The target was a carboxymuconolactone decarboxylase-like domain-containing protein.

Target sequence: MNCQDIEKIGKIQSDRKTANEFYSKNSEVYRSFVSMERKTYSNGELEKRYKEMIAIGISIIINCESCLEWHIKEALRSGASEKQIIEAIEVGIEMGGGPATVSARFAMKVLKYYQQKA

Starting minibinder sequence: NNLAVYQASEALLDAILGEGEEYIYDFFVAENKVDDLYDEGGTAEEIAELAAEVIEEFEEKVEKAKQ

Folding the sequences together gives this model.
């Protein structure tokens, strides 16, 4: 995994931290969105890891790199295996076709990033 | 490890967001401290201790604000 890939993932993470601090301090609507997000991804009839993997598949379709970085991290943190996450990505590829495979290239880099940190 | 960070995040969520949505900024500050310790190679025990310390400090902050 090259230095540019590590740097890009790091920038995604730092930009998220900065934006979360700014908007959580300055926006009541943003705080409500964060509250909704935390409820969505809490354990319920589906455990958190499965809901995170659903979100990975959706993130492939919409090609949201920051979303992919976040939901792959959260899936791993909540106990999803790399093989399970690859299957979630496969669902996104099947639904999205050729463009979804471009998103999957970045998802692969995020998986490699977190495996190297393990 | 990943499990320790997850458990710390859930404890922070329960303690800090249990006081209300107005404390979401405090939650992000707390979560960032845990993430920083994880990134520096912190052990599961160190991460759990940090989370407990941050929760205690937050609870003291809230109690003083009610006075």
């Amino acid at each position: 995994m090259n230095c540019q890939d590590i740097e890009k993932i790091g920038k995604i993470q730092s930009d998220r931290k900065t934006a979360n601090e700014f908007y959580s301090k300055n926006s009541e609507v943003y705080r409500s969105f964060v509250s909704m997000e935390r409820k969505t991804y809490s354990n319920g009839e589906l455990e958190k890891r499965y809901k995170e993997m659903i979100a990975i598949g959706i993130s492939i379709i919409i090609n949201c790199e920051s979303c992919l970085e976040w939901h792959i991290k959260e899936a791993l943190r909540s106990g999803a295996s790399e093989k399970q996450i690859i299957e979630a990505i496969e669902v996104g590829i099947e639904m999205g076709g050729g463009p979804a495979t471009v998103s999957a290239r970045f998802a692969m880099k995020v998986l490699k990033y977190y495996q190297q940190k393990a | 490890n990943n499990l320790a960070v997850y458990q710390a995040s859930e404890a922070l969520l329960d303690a800090i967001l249990g006081e209300g949505e107005e404390y979401i900024y405090d939650f992000f500050v707390a979560e960032n401290k845990v993430d920083d310790l994880y990134d520096e190679g912190g052990t599961a025990e160190e991460i759990a201790e940090l989370a407990a310390e941050v929760i205690e400090e937050f609870e003291e902050k809230v109690e003083k604000a009610k006075q």

All structures and changes in binding described here came from computation, not from experiment.

The first candidate, p.Phe28Tyr, left predicted binding essentially unchanged. Phe28, in the binder's second helix, lay against target Asn20, Ser24 and Val34, and tyrosine met the same residues. The added hydroxyl was apparently accommodated without contributing anything, and the starting design remained the baseline.

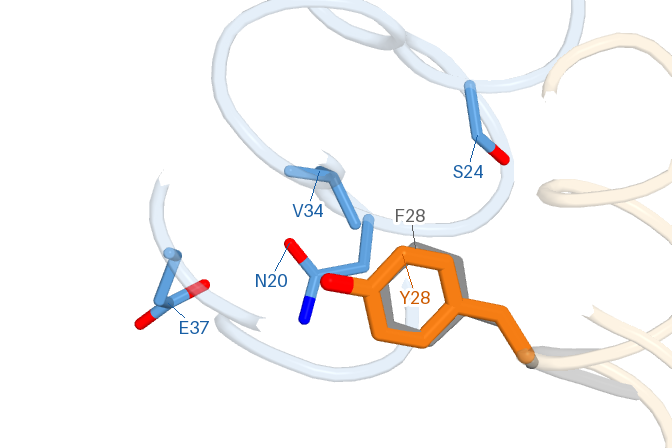
Binder mutation p.Phe28Tyr with target Asn20, Ser24, Val34 and Glu37; close-ups show the old side chain in gray, the new one in orange and target residues in blue. Dashes in these pictures mark polar contacts in a single prediction; the discussion ignores those that don't recur across predictions.

With p.Phe28Trp, the design was a poorer predicted binder. Whereas phenylalanine had rested on target Asn20, Ser24 and Val34, the tryptophan variant could not be placed reliably. The indole may have been too bulky for this site, although no contacts were available to confirm that. The mutation was dropped.

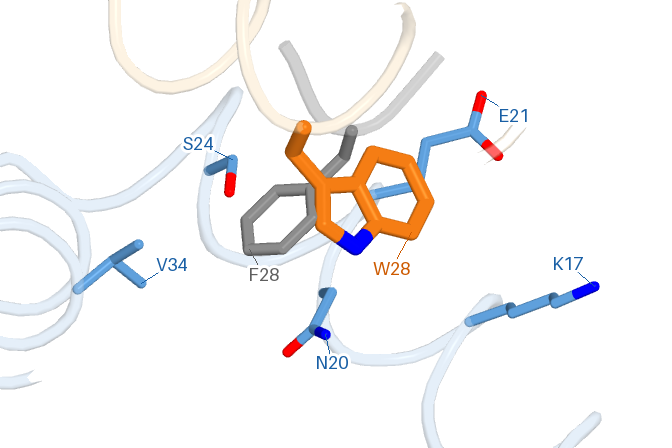
Binder mutation p.Phe28Trp with target Lys17, Asn20, Glu21, Ser24 and Val34.

The mutation p.Phe28Asn made no appreciable difference to predicted binding. The ring's packing against target Asn20, Ser24 and Val34 gave way to a hydrogen bond between the amide and Ser24. That a small polar residue did about as well suggested that binder position 28 did not require an aromatic ring. The baseline was kept.

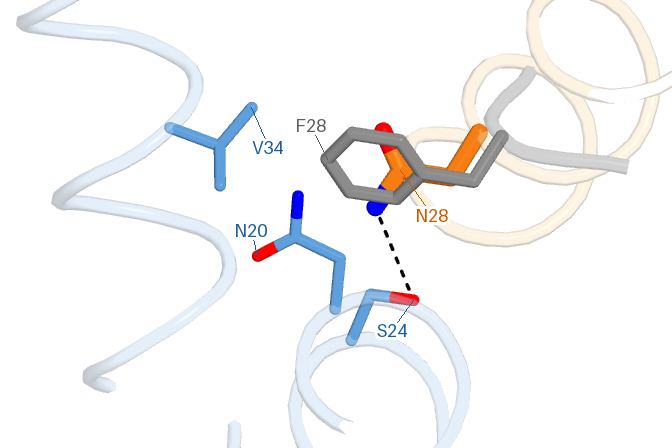
Binder mutation p.Phe28Asn with target Asn20, Ser24 and Val34.

The pair p.Ser9Lys + p.Phe28Tyr was predicted to destabilize the complex. Ser9, in the binder's first helix, had only grazed target Arg38 and Arg77, and the double mutant gave no dependable binding geometry. Because p.Phe28Tyr alone had been neutral, the lysine was the likelier cause, perhaps by bringing a long, positive side chain near those arginines. Neither mutation was retained.

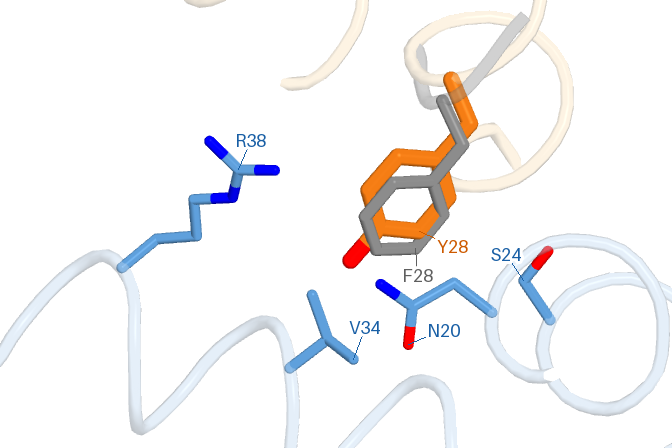
The p.Phe28Tyr mutation of this pair, with target Asn20, Ser24, Val34 and Arg38.

Predicted binding was improved by p.Leu13Gln + p.Phe27Tyr. Binder Leu13 and Phe27 had both leaned on target Arg38, one from each of the first two helices. Gln13 preserved that packing and added a hydrogen bond to the arginine, whereas Tyr27 had no consistent partner on the target. Binder Asn32 also gained a hydrogen bond to the backbone of target Lys17. An amide can accept a hydrogen bond from a guanidinium group, as leucine cannot, which offered a plausible explanation, but neither mutation was tested alone. Both entered the baseline.

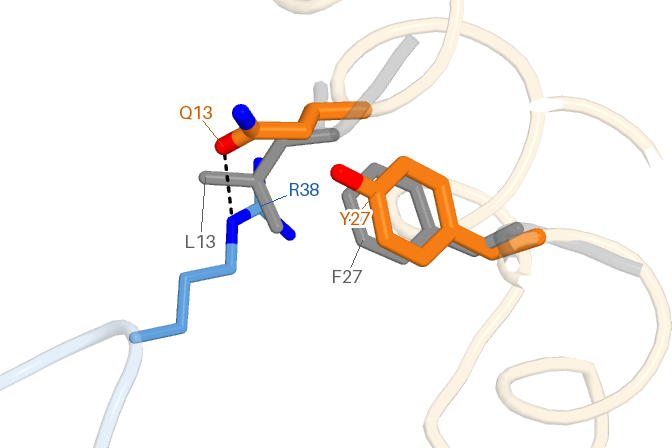
Binder mutations p.Leu13Gln + p.Phe27Tyr with target Arg38.

The candidate p.Tyr25Arg was a far poorer predicted binder than this baseline and was set aside. Tyr25, in the binder's second helix, had lain across target Glu21, Ser24 and Lys25. With arginine, no trustworthy arrangement of the complex emerged. A flexible, charged chain probably could not replace the broad packing surface of the ring.

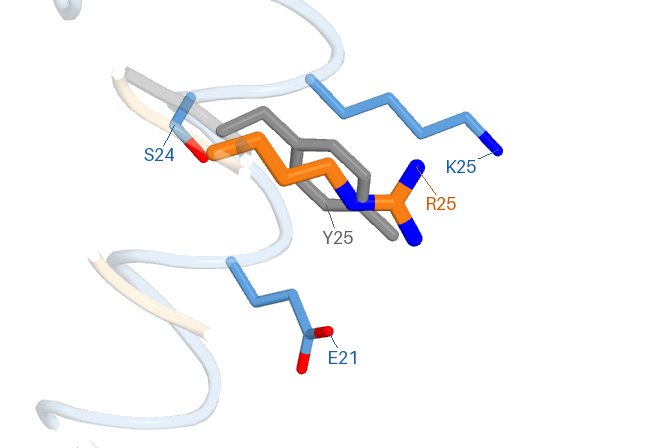
Binder mutation p.Tyr25Arg with target Glu21, Ser24 and Lys25.

The opposite charge, p.Tyr25Glu, reduced predicted binding as well, though less severely. Again, the tyrosine's contacts with target Glu21, Ser24 and Lys25 gave way to an uncertain placement. Since neither charge was tolerated, the ring's fit seemed to matter more than pairing with either charged neighbor on the target. The baseline kept Tyr25.

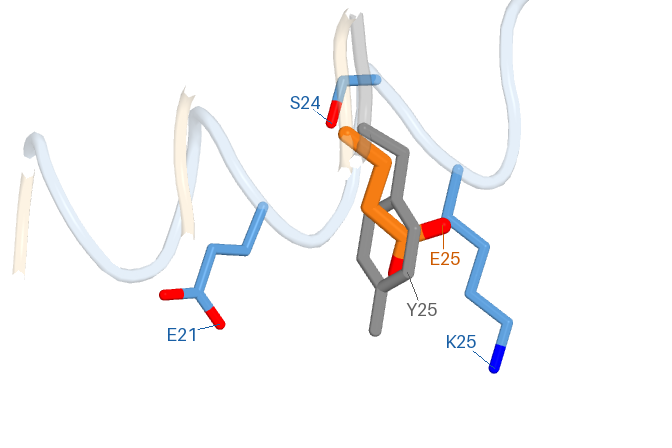
Binder mutation p.Tyr25Glu with target Glu21, Ser24 and Lys25.

In the first helix, p.Tyr6Arg was predicted to stabilize the complex. Binder Tyr6 had rested against target Arg77, while Arg6 met target Ser78 and lay near the similarly charged Arg49. The binder also shifted on the target. Its Leu17 reached target Lys39, and its Glu21 moved its hydrogen bond from target Ser35 to Ser32, while its Tyr38 and Asp39 lost hold of target Lys117. The arginine's own contacts did not explain the gain, which may have come from the repositioning. This candidate became the baseline.

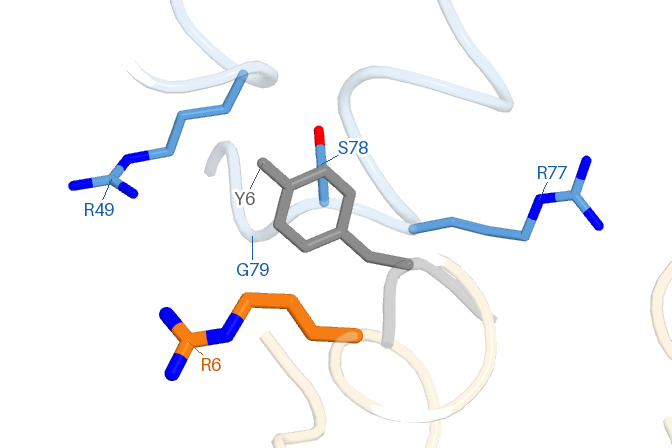
Binder mutation p.Tyr6Arg, with the old binder superposed on the new pose, and target Arg49, Arg77, Ser78 and Gly79.

Shortening an acidic side chain of the second helix, p.Glu21Asp, gave a poorer predicted binder. Binder Glu21 had contacted target Ser32 and Ser35, hydrogen-bonding to the former. Aspartate bonded to Ser35 instead, and the binder moved. Despite gains that included a salt bridge from binder Glu31 to target Arg77, binder Leu17 and Ile24 parted from target Lys39 and Ser35, respectively. With the charge conserved, the result pointed to the value of glutamate's reach, and glutamate was retained.

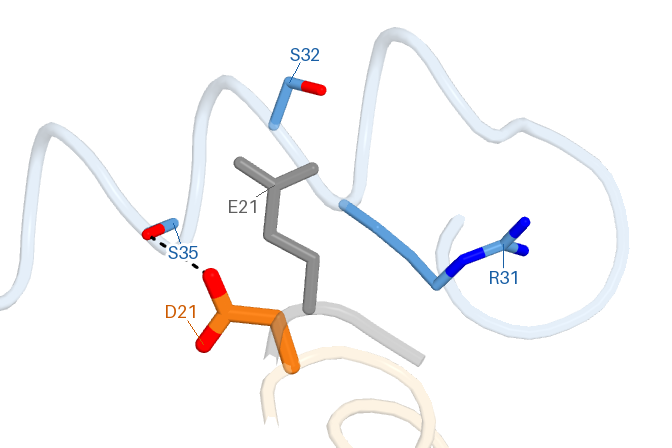
Binder mutation p.Glu21Asp with target Arg31, Ser32 and Ser35.

The charge reversal p.Glu31Arg greatly reduced predicted binding. Glu31, in the binder's second helix, had formed a salt bridge with target Arg38, whereas arginine lay against target Trp70. Binder Leu17 and Asp35 also lost their packing against target Lys39 and Lys17, respectively. New contacts elsewhere apparently could not compensate for replacing a complementary charge with a positive one beside a basic surface. The baseline stood.

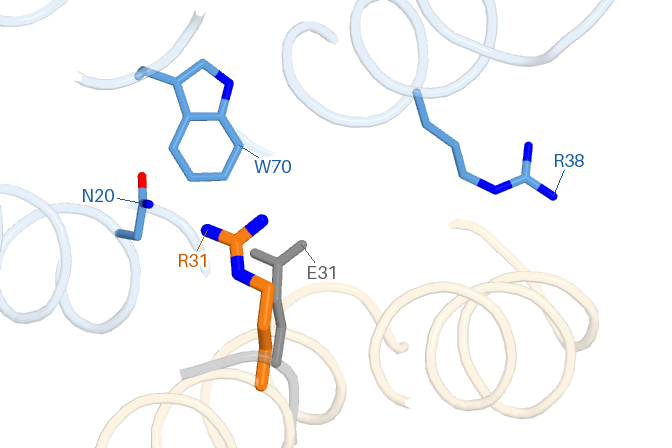
Binder mutation p.Glu31Arg with target Asn20, Arg38 and Trp70.

Together, p.Glu21Gln + p.Tyr27Asp were predicted to destabilize the complex markedly. Binder Gln21 hydrogen-bonded to target Ser35 in place of Ser32, and binder Asp27 formed a salt bridge with target Arg38, which the tyrosine had only brushed. Binder Leu17 left target Lys39, and binder Asn32 lost its bond to the backbone of target Lys17. A new salt bridge was thus no guarantee of improvement, although the loss could not be assigned to either mutation. Both were discarded.

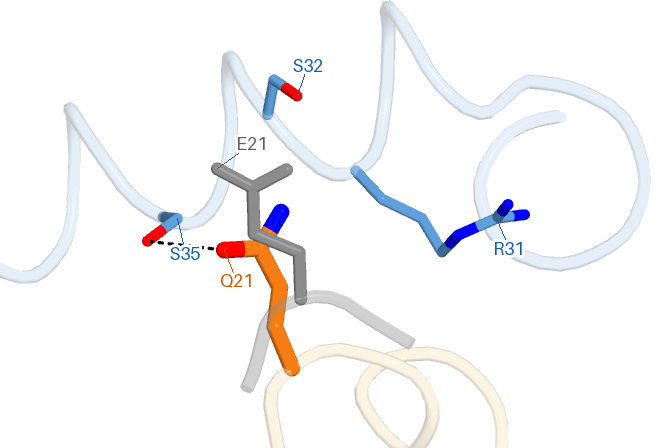
The p.Glu21Gln mutation of this pair, with target Arg31, Ser32 and Ser35.

At the binder's amino terminus, p.Asn1Tyr produced a much poorer predicted binder. Asn1 had made no lasting contact, while tyrosine settled against target Leu76, Arg77 and Tyr114. Further along, binder Leu17 and Glu21 lost packing with target Lys39 and Ser32, respectively. The new terminal contact may have drawn the binder out of a better fit, but the contacts did not clearly account for so large a loss. Asn1 was kept.

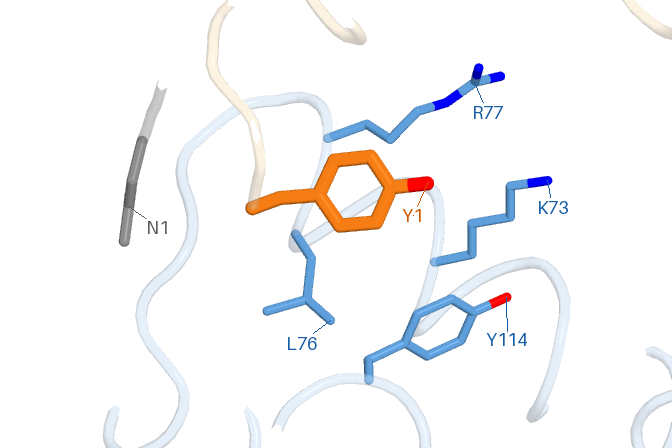
Binder mutation p.Asn1Tyr, with the old binder superposed on the new pose, and target Lys73, Leu76, Arg77 and Tyr114.

Predicted binding was about the same with p.Ile24Val. Ile24, in the binder's second helix, had touched target Arg31, Val34 and Ser35, and the shorter valine gave up only Ser35. Either branched hydrophobic residue therefore seemed adequate here, and the baseline did not change.

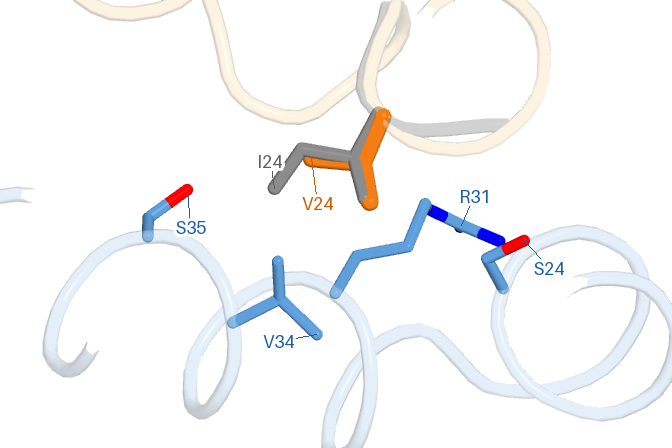
Binder mutation p.Ile24Val with target Ser24, Arg31, Val34 and Ser35.

The mutation p.Glu21Ile sharply reduced predicted binding. Isoleucine fitted against target Arg31, Ser32 and Ser35 but could not reproduce glutamate's hydrogen bond to Ser32. Binder Asp35 also lost its salt bridge with target Lys17, and binder Leu17 its contact with target Lys39. Taken with the aspartate and glutamine variants, this suggested that the site favored both the length and the carboxylate of glutamate, which stayed in the baseline.

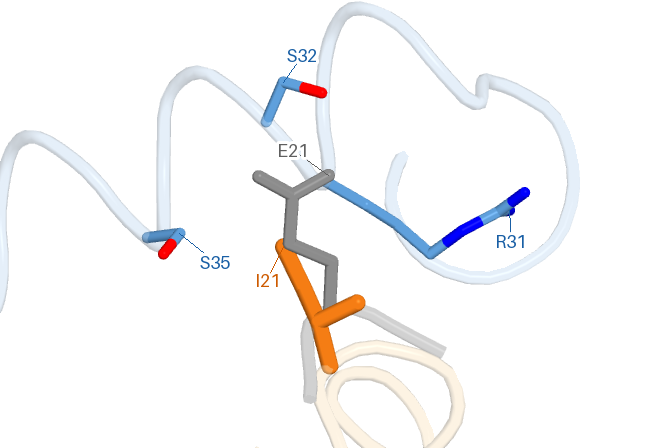
Binder mutation p.Glu21Ile with target Arg31, Ser32 and Ser35.

The candidate p.Ser9Gln was a poorer predicted binder and was not carried forward. Binder Ser9 had scarcely reached target Arg77, whereas glutamine extended to hydrogen-bond with target Glu74. Other hydrogen bonds appeared too, but binder Glu21 switched from target Ser32 to Ser35, and binder Leu17 lost target Lys39. As with the earlier lysine, a long side chain at position 9 may have disturbed the seating of the first helix.

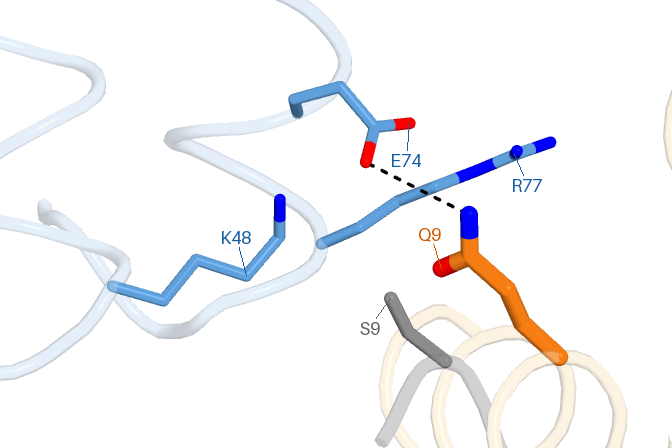
Binder mutation p.Ser9Gln with target Lys48, Glu74 and Arg77.

With p.Phe28Val, predicted binding was improved. Phenylalanine had contacted target Asn20, Ser24 and Val34, while valine sat against target Asn20 and Glu21. The adjacent binder Val29 also reached target Glu21, and binder Asp39 gained a backbone hydrogen bond with target Lys117, although binder Leu17 lost contact with target Arg38. A compact, nonpolar residue may have let the second helix settle more snugly, consistent with the neutral tyrosine and asparagine and the unfavorable tryptophan. The mutation was adopted.

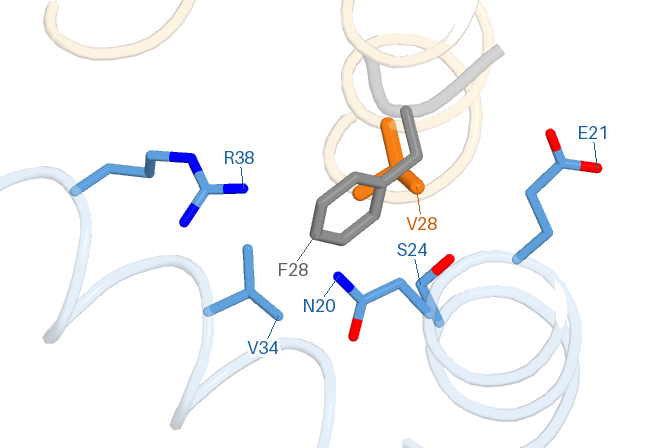
Binder mutation p.Phe28Val with target Asn20, Glu21, Ser24, Val34 and Arg38.

The best design of the series carried p.Tyr6Arg + p.Leu13Gln + p.Phe27Tyr + p.Phe28Val. It was a far better predicted binder than the starting design, and its interface was modelled with confidence.

Final minibinder sequence: NNLAVRQASEALQDAILGEGEEYIYDYVVAENKVDDLYDEGGTAEEIAELAAEVIEEFEEKVEKAKQ

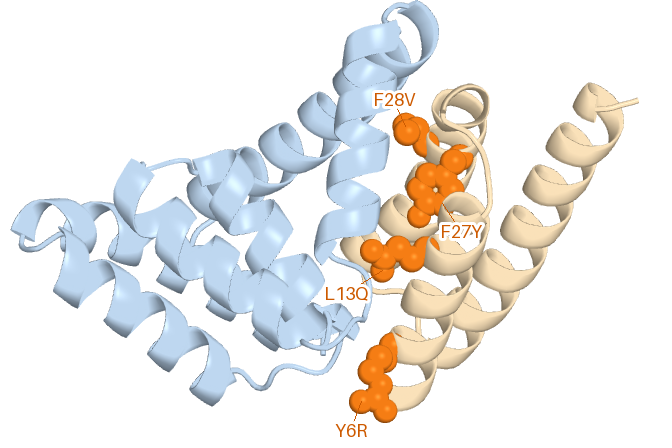
The whole final complex, with the target in pale blue, the binder in pale orange and side chains that differ from the start as orange spheres.

Overall, the predictions favored a binder whose second helix combined a packing patch with acidic residues facing the target's lysines and arginines. The patch did best with isoleucine or valine at binder position 24, against target Arg31 and Val34; tyrosine at 25, across target Glu21, Ser24 and Lys25; and a compact valine at 28, beside target Asn20 and Glu21. Glutamate was preferred at binder position 21, bonded to target Ser32, and at 31, paired with target Arg38. Binder Asn32, Asp35, Asp36, Tyr38 and Asp39 extended the modelled interface over target Lys17, Lys73 and Arg77, but were never varied.

In the first helix, the predictions favored arginine at binder position 6, possibly for its effect on the overall placement, and a small serine at 9. Binder Gln13 was supported only jointly with Tyr27 of the second helix. In the final model, the glutamine bonded to the backbone of target Tyr41 and the tyrosine rested on target Arg38.

The predictions disfavored tyrosine at binder position 1, long side chains at 9, a shorter or nonpolar residue at 21, either charge at 25, tryptophan at 28 and arginine at 31. Several poorer candidates gained local contacts while binder Leu17 separated from target Lys39, suggesting that an added contact was worth little unless the fit along the rest of the interface was preserved.